User: How can a nanobody grip a site that mixes greasy side chains, backbone groups needing hydrogen bonds, and acidic residues? The target is a sortase from Amedibacillus dolichus, possibly a single domain of it.

Target sequence: MNVILHWKKGDLFYIHVLDEIYAYKVDQIDIILPDEISLYLQTEADKDWITLMTCMPYGVNTHRLLVRGERTL

Starting nanobody: QWQLVESGGGLVQAGGSLRLSCTASGRIDSILATGWYRQTAGNEREWVAYINSRGRTKYADSVKGRFTISRDNAKNTVYLQMNSLKPEDTAVYYCAAYLLVGYASIFYVLRFSWGQGTPVTVSS

Predicted complex (target, then binder):
Amino acid sequence: MNVILHWKKGDLFYIHVLDEIYAYKVDQIDIILPDEISLYLQTEADKDWITLMTCMPYGVNTHRLLVRGERTL
Amino acid sequence: QWQLVESGGGLVQAGGSLRLSCTASGRIDSILATGWYRQTAGNEREWVAYINSRGRTKYADSVKGRFTISRDNAKNTVYLQMNSLKPEDTAVYYCAAYLLVGYASIFYVLRFSWGQGTPVTVSS
């Protein structure tokens, strides 16, 4: 199945650690160049954030998609 | 569960040197892109230096030629070697990093984290 993911603020994703499942709600989506990751994203709050990162566009890999979520449960 | 801890700060005379360390601990796979920042009272944090996961480095103009960032992947530690220190380098130094904490399908799972800060005082 060829699935094109369209991320939106408010979407959920789940991280499985051993027998536990952690839910995250998307609050920020960015497309960046690889060298921008630490200079582009700053966080002033110590929140439980997880960022999903992958290369894009598929097969070309010139950019990084960053999907940040805050833990909901 | 995931922590960055800075160390190596202190009091030093102008012209002297210090080496700061930033160690990642907890349930992490690796330390990736890491930056050093510094902050003086009443001001926002100022970027100082950056190292990516492949070892490429960048520096703020105010520290080029005097500061060197490096990484020891076996220890999940990033260093900032500060030479030829000046009183204007006085600040609380913070590291911040993306930590690789897992994988999910095509995604790397990252945690961005700040350390607690380590104070550096350079006297004239």

Expert: It has to match each kind of chemistry in the right place. All structures and binding effects here are computed predictions, not experimental measurements. Numbering is sequential along each chain.

In the starting design, the binder's CDR3 loop pairs with a target strand, backbone to backbone: Tyr108 with target Met53, and Leu110 with target Thr51. Binder Arg56 and Arg111 form salt bridges with target Asp35 and Asp48, respectively. Each variant is compared with the best design so far, called the reference.

User: What happens with leucine 110 to valine and arginine 111 to valine?

Expert: Binder Leu110 rests against target Thr51 and Met53, while Arg111 pairs with target Asp48. Predicted affinity is far lower, and no reliable pose emerges. Shorter hydrophobic reach and the missing charge could both contribute.

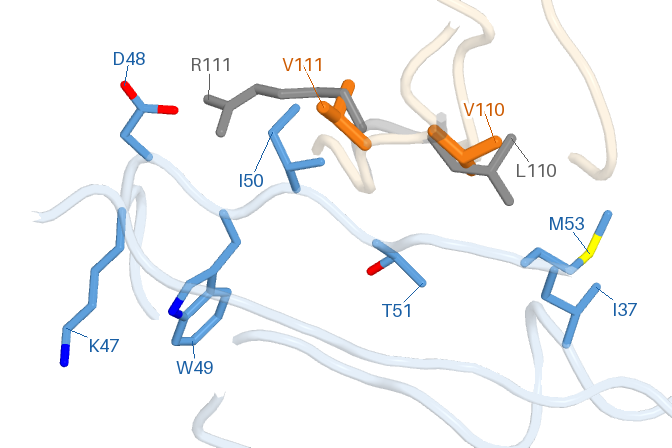
Leucine 110 to valine and arginine 111 to valine are overlaid on the reference pose, with old side chains gray, new ones orange, and target residues including Asp48, Thr51 and Met53 blue. Here and below, any dashes link polar atoms that lie close in one sampled model; the description keeps to bonds found in a majority of the models.

User: And glycine 102 to serine with phenylalanine 107 to tyrosine?

Expert: In CDR3, Gly102 has no stable contact, whereas Phe107 lies against target Trp7, Leu52, Met53 and Thr54. This variant has much lower predicted affinity. It cannot be placed with confidence, so contacts do not reveal which edit is responsible.

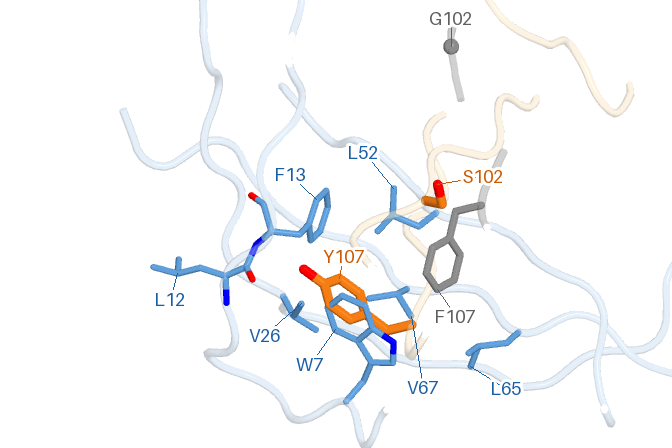
Phenylalanine 107 to tyrosine and glycine 102 to serine are overlaid on the reference pose, with target Trp7, Phe13 and Leu52.

User: What about valine 101 to proline, phenylalanine 107 to tyrosine and arginine 111 to glutamate?

Expert: Binder Val101 only grazes target Ile50, Phe107 occupies the patch around target Trp7, and Arg111 pairs with target Asp48. Predicted affinity is again far lower, with no dependable pose. Glutamate may repel Asp48, and proline may distort the loop.

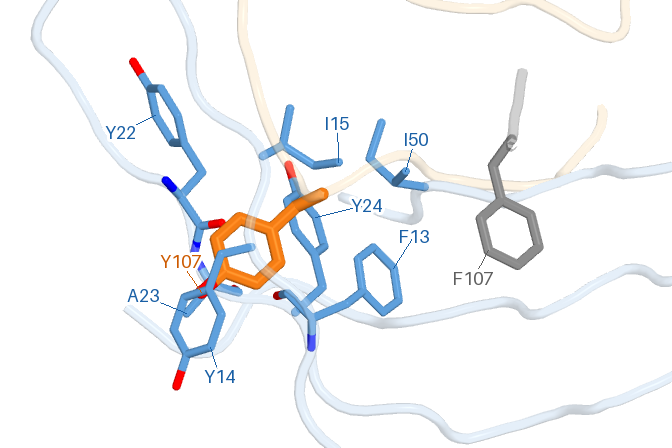
Phenylalanine 107 to tyrosine is overlaid on the reference pose, with target Phe13, Ile15 and Ile50.

User: How do lysine 58 to glycine and leucine 110 to isoleucine fare?

Expert: Lys58, in CDR2, brushes target Asp35, and Leu110 sits on the target strand. The pair gives much lower predicted affinity and an uncertain pose. Isoleucine branches closer to the backbone and may fit poorly, or glycine may loosen CDR2.

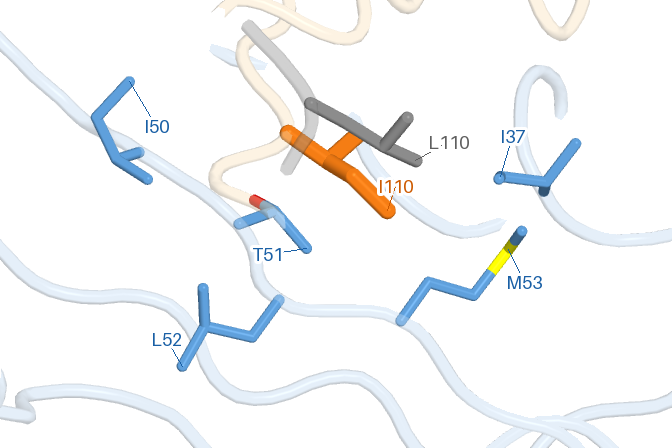
Leucine 110 to isoleucine is overlaid on the reference pose, with target Ile37, Thr51 and Met53.

User: What of valine 109 to tryptophan, leucine 110 to isoleucine and phenylalanine 112 to isoleucine?

Expert: Beside the strand-pairing Leu110, binder Val109 nestles against target Ile15, Ile50 and Leu52, while Phe112 meets target Gln42. Predicted affinity is far lower, and the placement is unreliable. Tryptophan may be too large for valine's space, though its effect is not isolated.

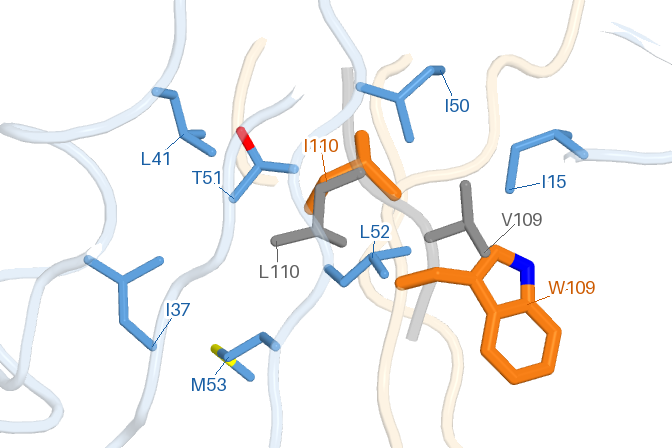
Leucine 110 to isoleucine and valine 109 to tryptophan appear with target Ile15, Ile50 and Leu52.

User: And tyrosine 108 to isoleucine, valine 109 to arginine and arginine 111 to tyrosine?

Expert: Binder Tyr108 lies on target Met53, Val109 faces hydrophobic side chains, and Arg111 reaches target Asp48. The result is much lower predicted affinity, without a trustworthy pose. Moving a positive charge from an acidic partner to a greasy patch is plausibly costly.

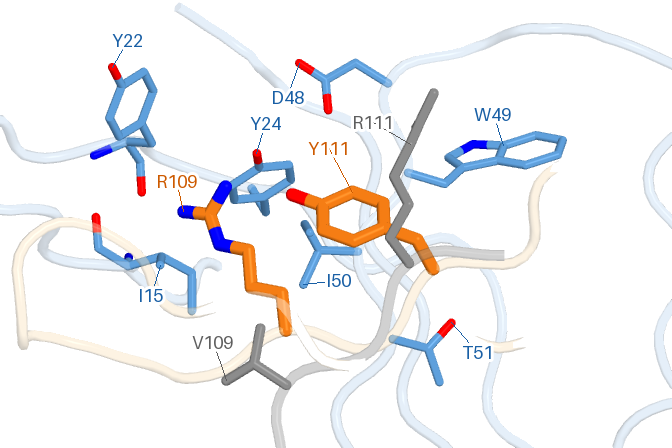
Valine 109 to arginine and arginine 111 to tyrosine are overlaid on the reference pose, with target Ile15, Asp48 and Ile50.

User: What does phenylalanine 107 to tyrosine do with arginine 111 to serine?

Expert: The old residues supply the ring against target Trp7 and the charge against target Asp48. Predicted affinity is far lower, and no clear pose forms. Serine cannot make the salt bridge, which may explain the loss. The starting design remains the reference.

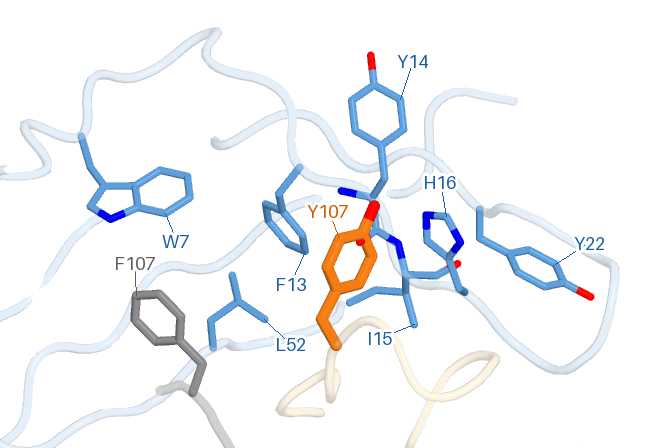
Phenylalanine 107 to tyrosine is overlaid on the reference pose, with target Trp7, Ile15 and Leu52.

User: And phenylalanine 107 to tyrosine alone?

Expert: Binder Phe107 contacts target Trp7, Leu52, Met53 and Thr54. With tyrosine, predicted affinity is higher, and this variant becomes the reference. The ring keeps those contacts and adds hydrogen bonds to target Trp7 and the backbone of target Ile4, so its hydroxyl probably finds polar partners beside the greasy patch. The earlier losses involving this edit therefore seem to stem from its companions, including serine at 102 or 111.

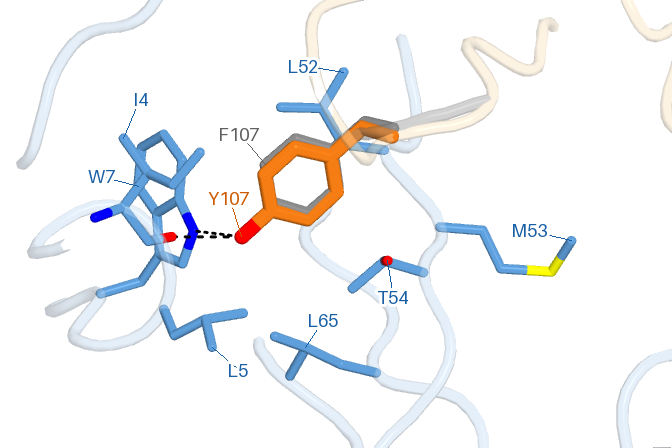
Phenylalanine 107 to tyrosine appears with target Ile4, Trp7 and Leu52.

User: What about leucine 32 to tyrosine with valine 101 to leucine?

Expert: Neither Leu32, in CDR1, nor Val101 holds a stable contact in this reference. Predicted affinity is higher, and both edits carry forward. Tyr32 reaches target Ile37 and Met53, while Leu101 just skims target Ile50. The ring's added hydrophobic coverage may help, but the two contributions cannot be separated.

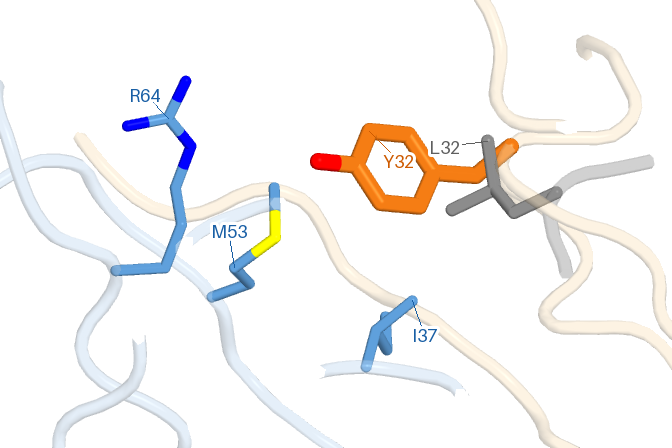
Leucine 32 to tyrosine appears with target Ile37, Met53 and Arg64.

User: How does alanine 33 to serine compare?

Expert: Ala33, in CDR1, lightly touches target Ile37. Predicted affinity is about the same, so the reference stays. Serine is equally peripheral, and its hydroxyl appears to add little. Elsewhere, binder Trp114 gains contact with target Leu41.

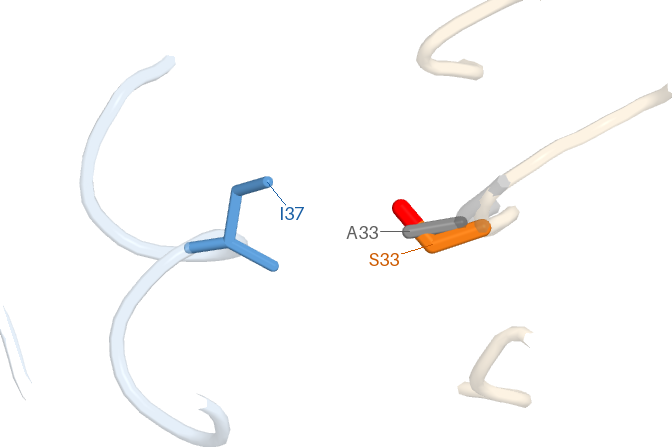
Alanine 33 to serine appears with target Ile37.

User: And alanine 104 to glutamine?

Expert: Ala104, in CDR3, has no lasting target contact. The edit leaves predicted affinity essentially unchanged and is not kept. Glutamine hydrogen-bonds to the backbone of target Tyr14 and His16 and leans on Ile15, but binder Val109 loses contact with target Leu52. The gains and the loss may cancel.

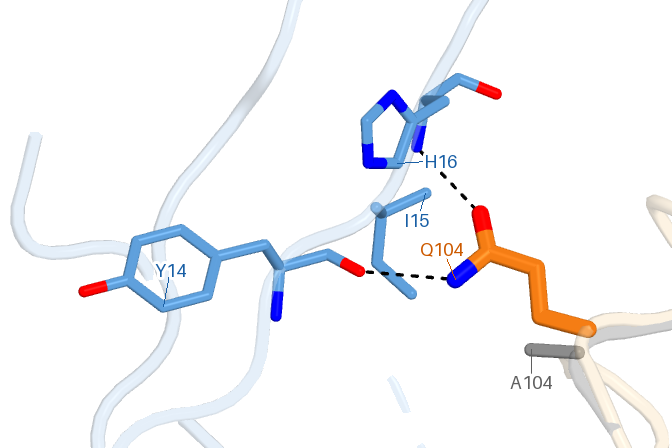
Alanine 104 to glutamine appears with target Tyr14, Ile15 and His16.

User: What happens with tyrosine 108 to tryptophan?

Expert: Binder Tyr108 engages target Met53 through backbone pairing and packing. Predicted affinity holds about level, so tyrosine stays. Tryptophan preserves both interactions and extends to target Thr54 and Cys55, suggesting that a larger ring fits but brings little benefit.

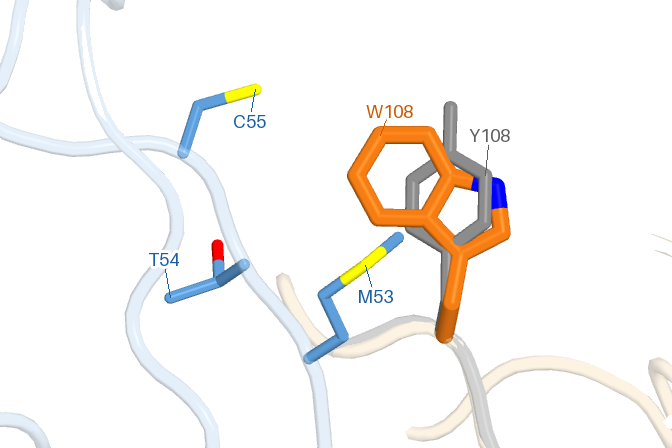
Tyrosine 108 to tryptophan appears with target Met53, Thr54 and Cys55.

User: What about tyrosine 107 to asparagine and tyrosine 108 to glutamate?

Expert: These binder rings cover target Ile4, Trp7 and Leu52 through Thr54, with Tyr107 hydrogen-bonding to the first two. Without them, predicted affinity is far lower and the pose is unresolved. Smaller polar side chains probably cannot replace the aromatic packing.

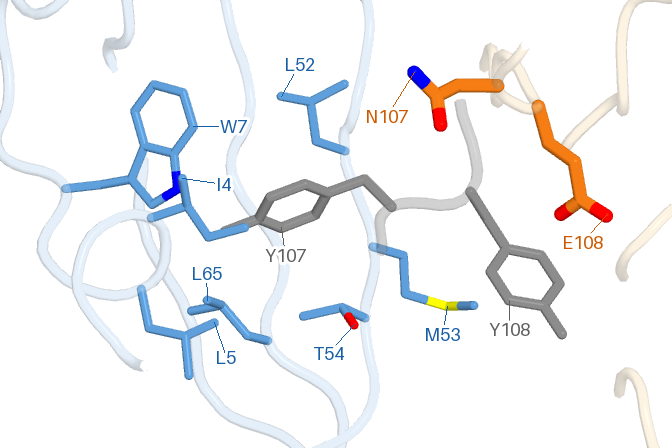
Tyrosine 107 to asparagine and tyrosine 108 to glutamate are overlaid on the reference pose, with target Ile4, Trp7 and Met53.

User: And isoleucine 106 to serine, leucine 110 to glutamine and phenylalanine 112 to proline?

Expert: Binder Ile106 touches target Ile4 and Thr54, bonding to the latter through its own backbone. Leu110 lies on the target strand, and Phe112 now meets target Leu41. Predicted affinity is much lower, with no credible pose. The edits together strip away hydrophobic surface, and proline may also bend the paired segment.

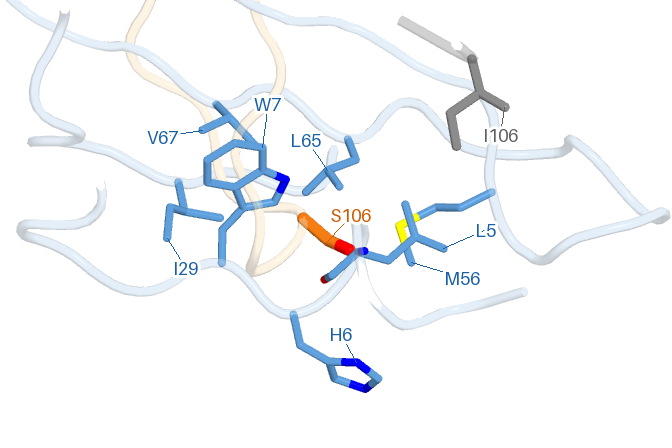
Isoleucine 106 to serine is overlaid on the reference pose, with target Leu5, Trp7 and Met56.

User: How do threonine 34 to alanine, tyrosine 98 to valine and alanine 104 to glutamine fare?

Expert: Binder Thr34 and Ala104 lack stable contacts, while Tyr98, in CDR3, rests on the target's helical Ile37 and Leu41. This variant has higher predicted affinity and becomes the reference.

Val98 keeps both contacts, Ala34 grazes target Leu41, and Gln104 again engages target Tyr14 through His16. Binder Ala96 gains target Leu41, and Phe112 gains target Ile37 and Tyr40, although binder Tyr50 loses Ile37 and Val109 loses Leu52. Smaller side chains may let the helix settle more snugly. Glutamine alone makes little difference, so the gain seems to need one or both of the other edits.

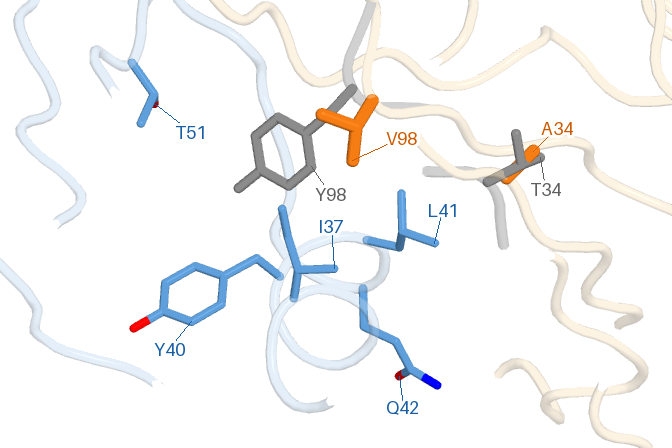
Tyrosine 98 to valine and threonine 34 to alanine appear with target Ile37, Tyr40 and Leu41.

User: What about tyrosine 32 to methionine?

Expert: Binder Tyr32 spans target Ile37 and Met53. Predicted affinity is lower with methionine, so tyrosine stays. Met32 only brushes Met53, and the binder also loses Arg56's salt bridge to target Asp35 and Val98's contact with target Leu41. A rigid ring may brace this region better than a flexible chain.

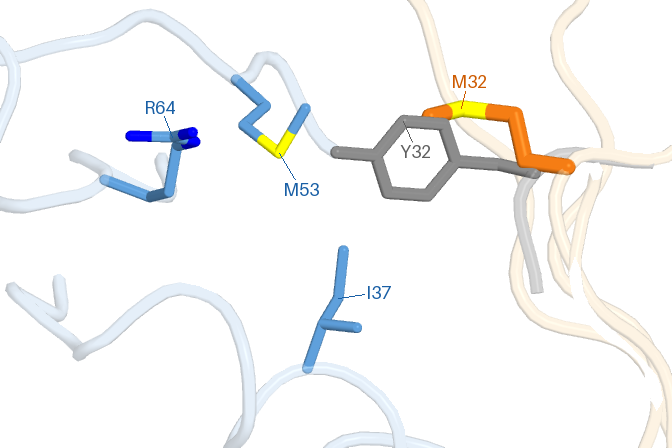
Tyrosine 32 to methionine appears with target Ile37, Met53 and Arg64.

User: Which design is best overall?

Expert: It is the current reference, carrying leucine 32 to tyrosine, threonine 34 to alanine, tyrosine 98 to valine, valine 101 to leucine, alanine 104 to glutamine and phenylalanine 107 to tyrosine. Its predicted affinity is far higher than the starting design's, and its interface is modelled with confidence.

Final sequence: QWQLVESGGGLVQAGGSLRLSCTASGRIDSIYAAGWYRQTAGNEREWVAYINSRGRTKYADSVKGRFTISRDNAKNTVYLQMNSLKPEDTAVYYCAAVLLLGYQSIYYVLRFSWGQGTPVTVSS

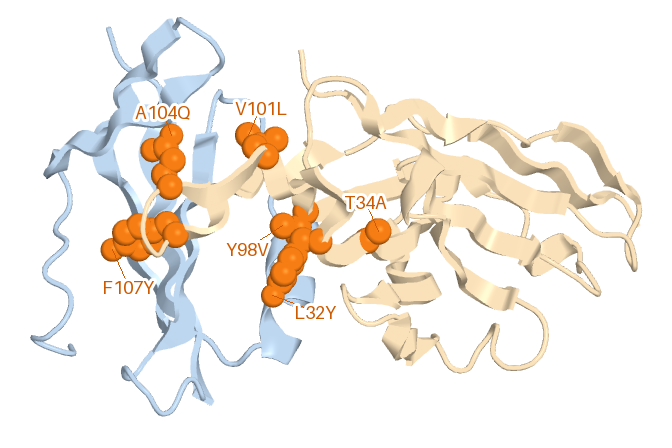
The whole final complex shows the target in pale blue and the binder in pale orange, with side chains that differ from the start as orange spheres.

User: So what does this target want from a binder?

Expert: The predictions favor a CDR3 that pairs with the target backbone at Thr51 and Met53 and covers the neighboring hydrophobic surface. On the binder, that means tyrosine at 107 for packing and hydrogen bonds, an aromatic ring at 108, and probably Ile106, Val109, Leu110 and Phe112, though these are only varied in combination. Against the target helix, they favor Tyr32 and the compact Ala34 and Val98, a pair assessed only alongside Gln104. Framework Tyr37 and Trp114 also cover target Leu41 and Gln42, while binder Arg56 and Arg111 match target Asp35 and Asp48.

They argue against combinations that remove Arg111, replace Gly102, put bulk or charge at 109, reshape Leu110, or trade the loop's hydrophobic side chains for polar ones or proline. Extra contacts alone do not ensure higher predicted affinity.